The target was a bacterial cyanovirin-N domain-containing protein, of which the sequence studied may represent a single domain. Its binding site lay across a set of β-strands that offered aromatic and aliphatic side chains alongside polar groups and a glutamate. The binder was a nanobody (VHH) of 118 residues.

Target sequence: MSTFIPGGSYAKTSKGIKSTLFCQSKKRNQTSIPAELDLTTLSQANVENLDGYLVNQPGSAAPKGYVPGGSYAITSTGEVVILSAQCQKKDQSWQYSTLDITHLASGKTLSNIDGVLTVD

Starting design: QVQLVESGGGLVQAGGSLRLSCAASGFTISNYDAAWFRRAPGKEREFVAAIVRGIGLTFYTDSVKGRFTISRDHAKNTVSLQMNSLRPEDTAVYYCATGLSLTNWIYWGQGTRVTVSA

Structure prediction before any mutation:
């Protein structure tokens, strides 16, 4: 179980489950660019901003909920974590669904309601 | 085959507005992250705005926040940049880009020139 993937029954009817950190990160030339990091398979994270690009480094920095920790936070703003998946609808078809889990409380679970990721 | 074409550039007075458009052919633009970059004379290309595929999360460089709005139109297969309250320092060639991550921009347009006079 990945540290950055919420639990819940949605996992039984969803595929391609992915957790992604998005933020704006400062480059060495002091301009900012949008950045992202795939968190899906991480059991721990220690994220660094290398010239505007996010890199997971060895070790562990304390997360804030689903937002990974690390020195990137000093030079980054607007952190958002998005859960995405292909969720099966009642008619057996698949629907791409996303959910902002940045502020989701630890222990909250999710359901797939007719192809939509939903907090329980 | 795959192509991005920008339009809508031109000359405008400070305080004015322009709307840039980026038309995609050969692919569905909504399946990609999209961005606008700009290059002023003698400077490196810099990030302006981006929109993430799916939920439409947006990002802006600080100097344009509150003045520029990135949007997309699935039916027209376009991404647009509404530029309000333009300043002379916004003068640049503006480029549209798409990719599958915010750190890997695969397809680029040729650029459209925006000149903001005092």
């Amino acid at each position: 179980m990945s540290t950055f993937i919420p639990g819940g029954s949605y996992a039984k009817t969803s595929k391609g489950i992915k957790s992604t950190l998005f933020c704006q990160s400062k480059k060495r030339n002091q301009t900012s660019i949008p950045a992202e990091l795939d968190l899906t398979t991480l059991s721990q994270a220690n994220v660094e901003n290398l010239d505007g690009y996010l890199v997971n480094q060895p070790g562990s920095a304390a997360p804030k909920g689903y937002v990974p920790g690390g020195s990137y936070a000093i030079t980054s703003t607007g952190e958002v974590v998005i859960l995405s998946a292909q969720c099966q609808k009642k008619d057996q078809s698949w629907q791409y669904s996303t959910l902002d889990i940045t502020h989701l409380a630890s222990g909250k679970t999710l359901s797939n309601i007719d192809g939509v990721l939903t907090v329980d | 085959q795959v192509q991005l074409v920008e339009s809508g550039g031109g000359l405008v007075q400070a305080g004015g507005s322009l709307r840039l458009s980026c038309a995609a052919s050969g692919f569905t633009i909504s399946n990609y992250d999209a961005a606008w970059f700009r290059r002023a004379p003698g400077k490196e290309r810099e990030f302006v705005a981006a929109i993430v595929r799916g939920i439409g999360l947006t990002f802006y460089t600080d100097s344009v926040k509150g003045r520029f709005t990135i949007s997309r139109d699935h039916a027209k297969n376009t991404v647009s940049l509404q530029m309000n309250s333009l300043r002379p320092e916004d003068t640049a060639v503006y480029y549209c880009a798409t990719g599958l991550s915010l750190t890997n921009w695969i397809y680029w347009g040729q650029g459209t020139r925006v000149t903001v006079s005092a």

All structures and effects on binding were computed rather than measured. Residues are numbered sequentially along each chain, not by an antibody scheme, and every replacement was made in the binder, on the best design so far (the working design).

Initially, the binder's CDR2 loop covered much of the site, with V52 and L57 against target F22, I55 against target I82 and T98, and F59 against target C23, Q24 and P34. In CDR3, L102 rested on target F22 and P34, and T103 on target Y53. In CDR1, D33 lay near target E36.

## Round 1

Predicted binding strength for the G54N, F59S and S101D variant was far lower than for the starting design, which was retained. No reliable placement on the target emerged, so only the old contacts could be interpreted. Serine removed the ring that had covered target C23, Q24 and P34, while aspartate put a negative charge at a position bordering target E36. Either could have contributed, as could the loss of a flexible glycine near target Y96.

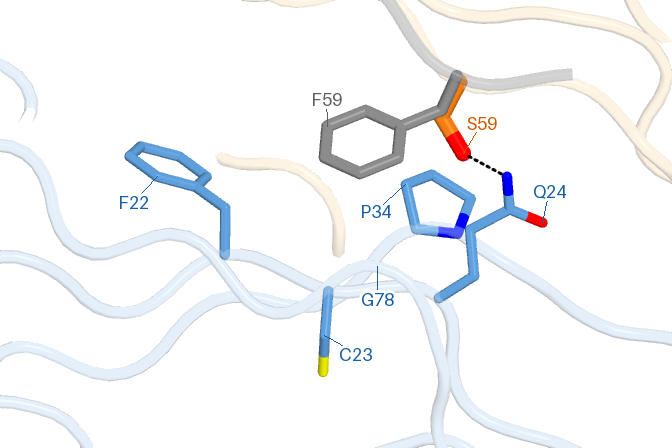
F59S is shown with target F22, C23, Q24 and P34, the old side chain in gray, the new one in orange and target residues in blue. Only one of the repeated predictions is pictured each time, with dashes for its possible hydrogen bonds; the text counts only contacts that most of the models share.

## Round 2

In the modelled complex, the N31R variant bound about as favorably as the working design, and it was not carried forward. Neither asparagine nor arginine at this CDR1 position made a lasting contact, so the added length and charge apparently found no partner in this setting.

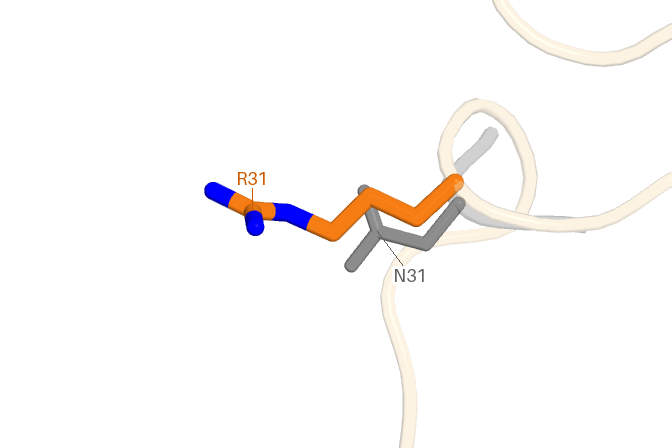
N31R is shown with no target residue near enough to be drawn.

## Round 3

Together, F59S, S101G and L102I were predicted to make the nanobody bind far worse, and they were discarded. The variant's position on the target was uncertain. Binder F59 and L102 had both pressed against target P34, so shrinking one and rebranching the other may have undermined a shared hydrophobic patch. Glycine may also have loosened CDR3.

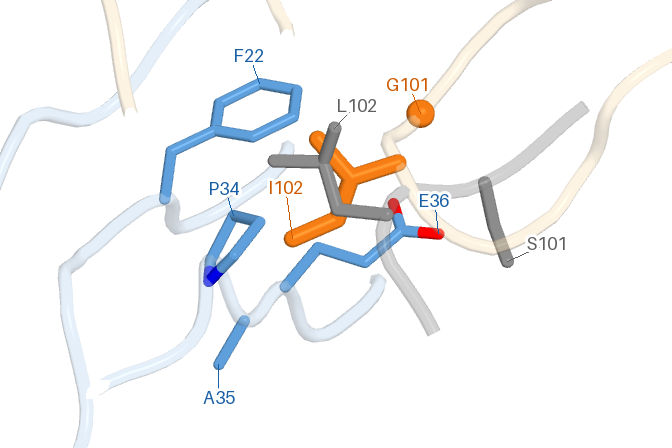
L102I and S101G are shown with target F22, P34, A35 and E36.

## Round 4

Computed binding strength for the D33R variant was higher than for the working design, which it replaced. Aspartate had held a negative charge close to target E36, whereas arginine formed a salt bridge with that glutamate and also lay against target F22. The benefit probably came from turning repulsion into attraction while adding packing. Elsewhere, binder R53 left the similarly charged target K18 and met target Y96.

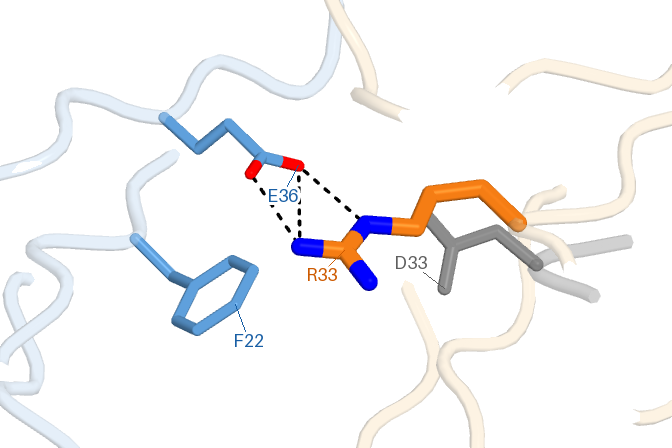
D33R is shown with target F22 and E36.

## Round 5

When modelled with the target, the R33Y, F59I and L102H variant bound far less favorably than the working design and was set aside. It could not be placed with confidence. Tyrosine lacked the charge to pair with target E36, isoleucine offered less surface than phenylalanine, and histidine brought polarity to a position facing target F22 and P34. Their separate costs remained unknown.

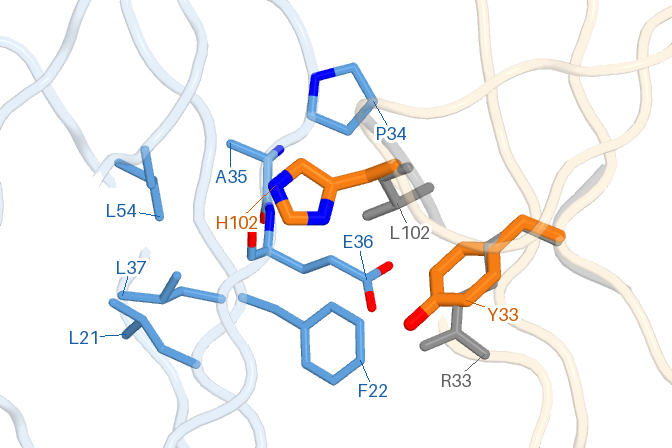
L102H and R33Y are shown with target F22, P34, A35 and E36, the variant superimposed on the earlier design's pose.

## Round 6

The replacements I29L, R33N, T58P and T103K greatly weakened predicted binding and were not kept. Asparagine lost both the salt bridge to target E36 and the packing against target F22, and binder S101 no longer rested on that glutamate. Lysine preserved threonine's contact with target Y53, while positions 29 and 58 made no consistent contact. Position 33 was therefore the most visible explanation, although proline could have strained the CDR2 backbone.

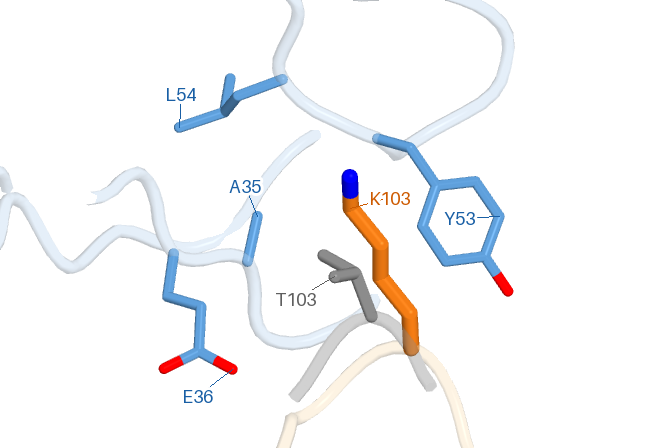
T103K is shown with target A35, E36, Y53 and L54.

## Round 7

Predicted binding strength for the I29L, N31R and G54Y variant exceeded that of the working design, and all three replacements were carried forward. Binder R31 and Y54 both lay against target Y96, which binder R53 ceased to touch, and binder I55 gained contact with target F22. L29 stayed out of the interface. An aromatic ring and a flat guanidinium group both suit a tyrosine partner. Because N31R alone had made little difference, its contact may have depended on the accompanying changes.

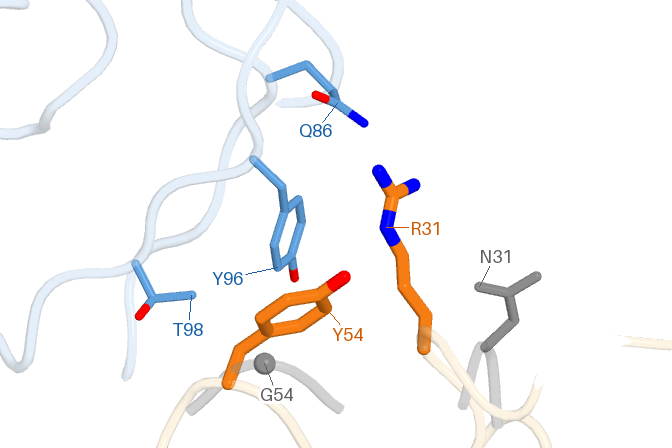
G54Y and N31R are shown with target Q86, Y96 and T98.

## Round 8

In the computed complex, the R31L, A50M and S101F variant bound far less favorably than the working design, which stood. No dependable binding arrangement was found. The replacements removed an arginine that had met target Y96 and enlarged two small residues beside target P34 and E36. Crowding was plausible but could not be confirmed.

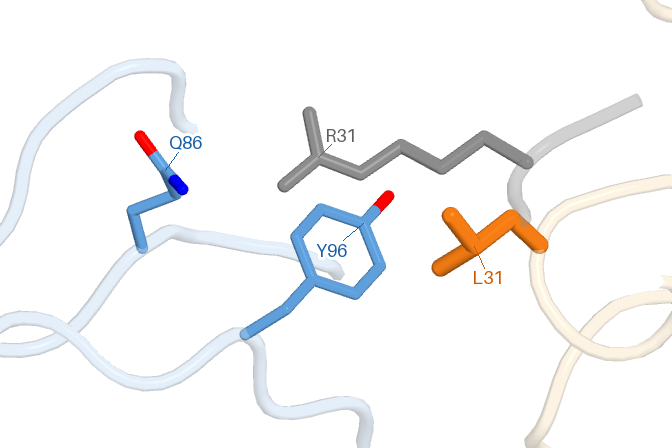
R31L is shown with target Q86 and Y96.

## Round 9

Combining R33L, S101R and T103V was predicted to make binding much worse, so the working design was unchanged. Leucine gave up the salt bridge with target E36 and the contact with target F22, while valine still met target Y53. The new arginine at 101 only grazed target E36, suggesting that a positive charge needed the appropriate position and direction to pair with it.

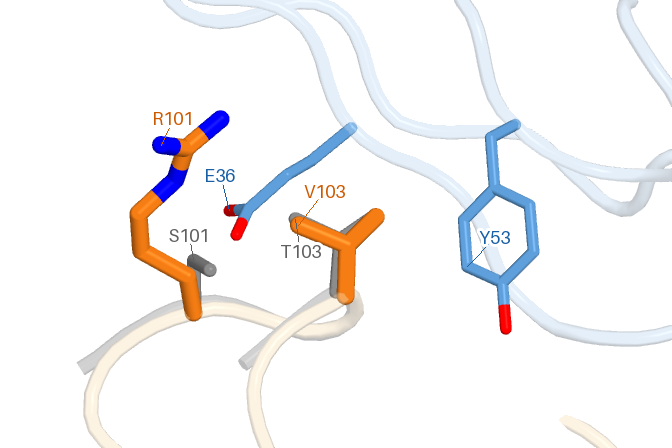
T103V and S101R are shown with target E36 and Y53.

## Round 10

Modelled binding strength for the R53V, L102F, T103K and I106E variant was higher than for the working design, and all four replacements were adopted. Like leucine, phenylalanine lay across target F22, P34, A35 and E36 and kept a backbone hydrogen bond to the last. K103 stayed against target Y53, and positions 53 and 106 made no persistent contact. Binder Y54 gained packing with target T98, while binder I55 lost target F22. The larger ring at 102 may have filled its site better, but such similar contacts did not identify the source of the gain.

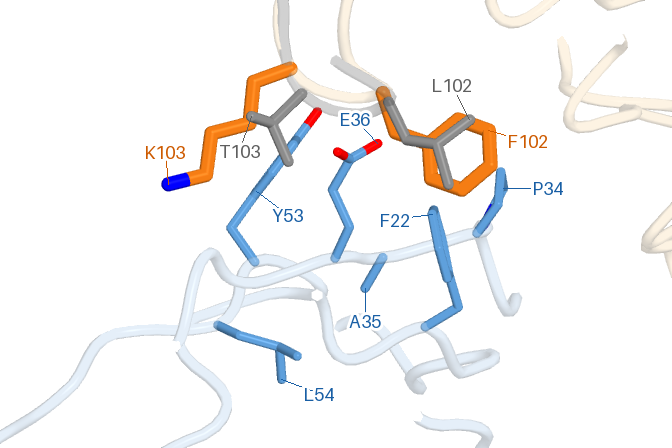
L102F and T103K are shown with target F22, P34, E36 and Y53.

## Round 11

When modelled with the target, the R31N, V53K and F102L variant bound far less favorably than the working design and was dropped. Target Y96 lost both its contact with binder position 31 and the hydrogen bond from binder Y54 to its backbone. Leucine reached the same residues as phenylalanine, and lysine found no partner. The contacts thus pointed to a loosened hold around target Y96, without isolating a cause.

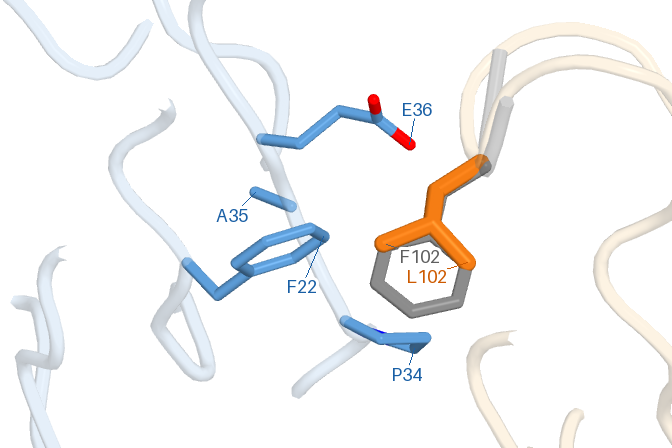
F102L is shown with target F22, P34, A35 and E36.

## Round 12

The replacements R33Y, Y54W, F59I and S101H made computed binding far worse and were rejected. Tyrosine at 33 touched target F22 and E36 but formed no salt bridge. Tryptophan packed and hydrogen-bonded with target Y96 but lost target T98, and binder R31 lost its own contact with target Y96. Isoleucine exchanged target C23 for Q24, while histidine only brushed target E36. Added aromatic bulk apparently did not offset these losses.

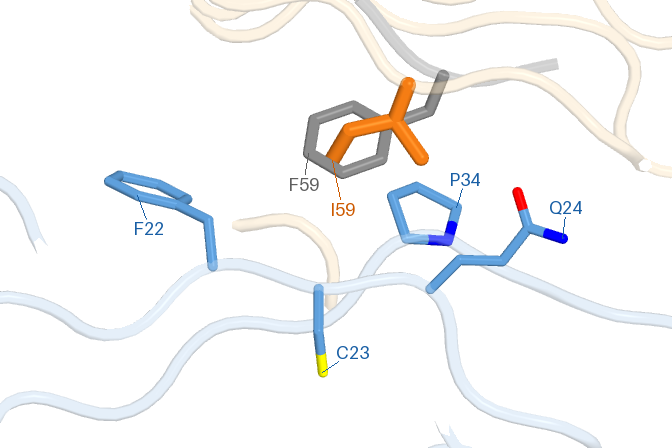
F59I is shown with target F22, C23, Q24 and P34.

## Round 13

Predicted binding strength for the L57Y, F59V and S101Y variant fell far below that of the working design, which was kept. Y57 retained target F22 and V80, added target C23 and hydrogen-bonded to the backbone of target G78. Valine at 59 met target Q24 and P34 but no longer C23, and Y101 remained marginal to target E36. The contacts did not readily explain so large a decline, though losing the broad ring at 59 or distorting CDR3 may have contributed.

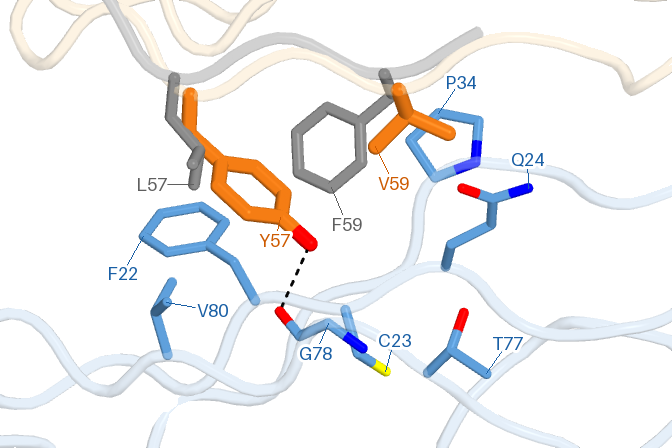
L57Y and F59V are shown with target F22, C23, Q24, P34, G78 and V80.

## Round 14

In the modelled complex, the V52T, Y54F, L100Y and F102L variant bound about as favorably as the working design and did not displace it. Threonine, similar in shape to valine, stayed against target F22. F54 lacked the hydrogen bond to target Y96 but still covered that residue and target T98. L102 kept its predecessor's contacts, Y100 made no lasting one, and binder I55 and F59 gained packing with target F22. Unless these gains masked a cost, neither the hydroxyl at 54 nor the ring at 102 was essential.

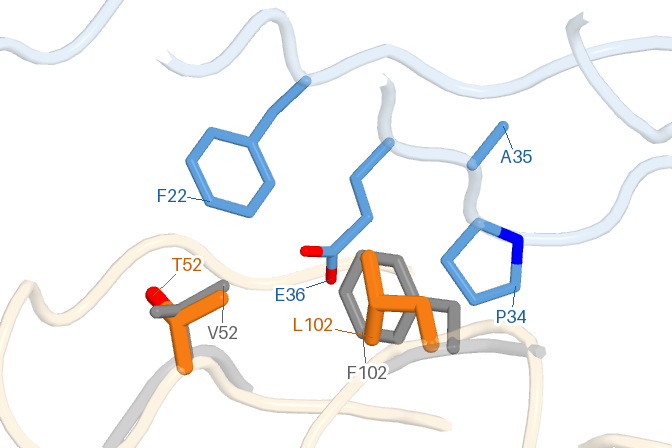
F102L and V52T are shown with target F22, P34, A35 and E36.

## Round 15

Together, Y54A, L57Y, S101G and F102M were predicted to weaken binding greatly, and none was retained. Alanine surrendered the hydrogen bond and nearly all packing at target Y96 and T98, while methionine no longer met target F22. Glycine, like serine, scarcely reached target E36. Y57 again bonded to the backbone of target G78, which seemingly could not compensate for the loss of two rings and a possibly looser CDR3.

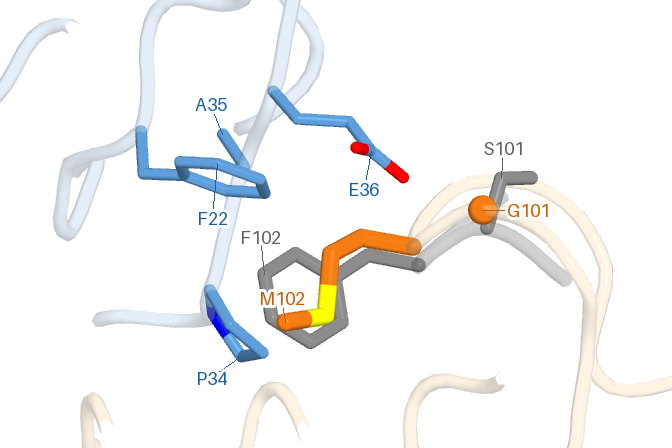
F102M and S101G are shown with target F22, P34, A35 and E36.

## Round 16

Computed binding strength for the R31P, Y54H and F102I variant was lower than for the working design, which remained in place. Proline lost contact with target Y96. Histidine still touched that residue but lost the hydrogen bond and the contact with target T98. Isoleucine, like methionine before it, missed target F22, although binder I55 and F59 now met it. Side-chain shape at 102 may therefore have mattered as well as hydrophobicity.

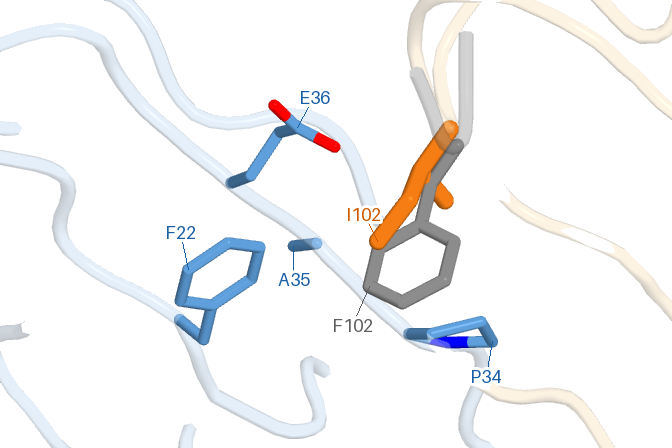
F102I is shown with target F22, P34, A35 and E36.

## Round 17

When modelled with the target, the R33Q variant bound less favorably than the working design and was not adopted. Glutamine, shorter and uncharged, maintained neither the salt bridge with target E36 nor the packing against target F22. This single replacement indicated that arginine contributed more than relief from the original aspartate's repulsion.

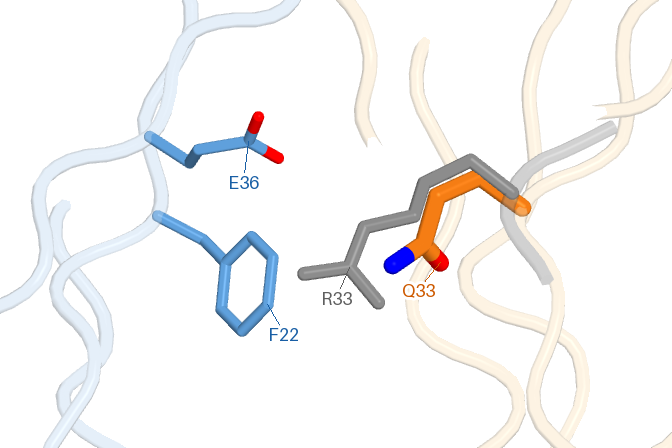
R33Q is shown with target F22 and E36.

## The final design and the target's preferences

The best design overall came from round 10 and was predicted to bind far better than the start, with a confidently modelled interface. It carried I29L, N31R, D33R, R53V, G54Y, L102F, T103K and I106E.

Final design: QVQLVESGGGLVQAGGSLRLSCAASGFTLSRYRAAWFRRAPGKEREFVAAIVVYIGLTFYTDSVKGRFTISRDHAKNTVSLQMNSLRPEDTAVYYCATGLSFKNWEYWGQGTRVTVSA

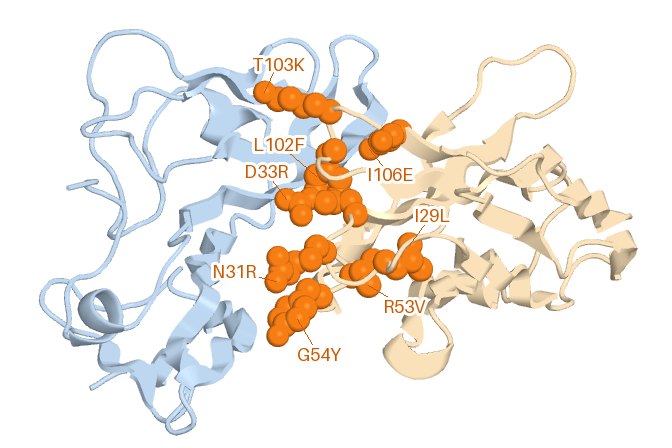
The whole final complex is shown with the target in pale blue, the binder in pale orange and side chains that differ from the start as orange spheres.

The predictions most clearly favored arginine at binder position 33, paired with target E36 and resting on target F22. Evidence from combined replacements also supported arginine at 31 and tyrosine or phenylalanine at 54 against target Y96, phenylalanine at 59 over target C23 and P34, and phenylalanine or leucine at 102 spanning target F22 and P34. Binder F47, A50, V52, I55 and L57 completed the nonpolar surface, Y60 made a backbone hydrogen bond to target Q24, and K103 lay against target Y53.

The predictions disfavored acidic or neutral residues at 33, smaller side chains at 59, and the loss of packing around target Y96. Variants with tyrosine at 57 or any tested replacement of S101 also fared poorly, although always alongside other changes. Overall, they favored one well-placed positive charge at target E36, set within closely fitted aromatic and aliphatic packing.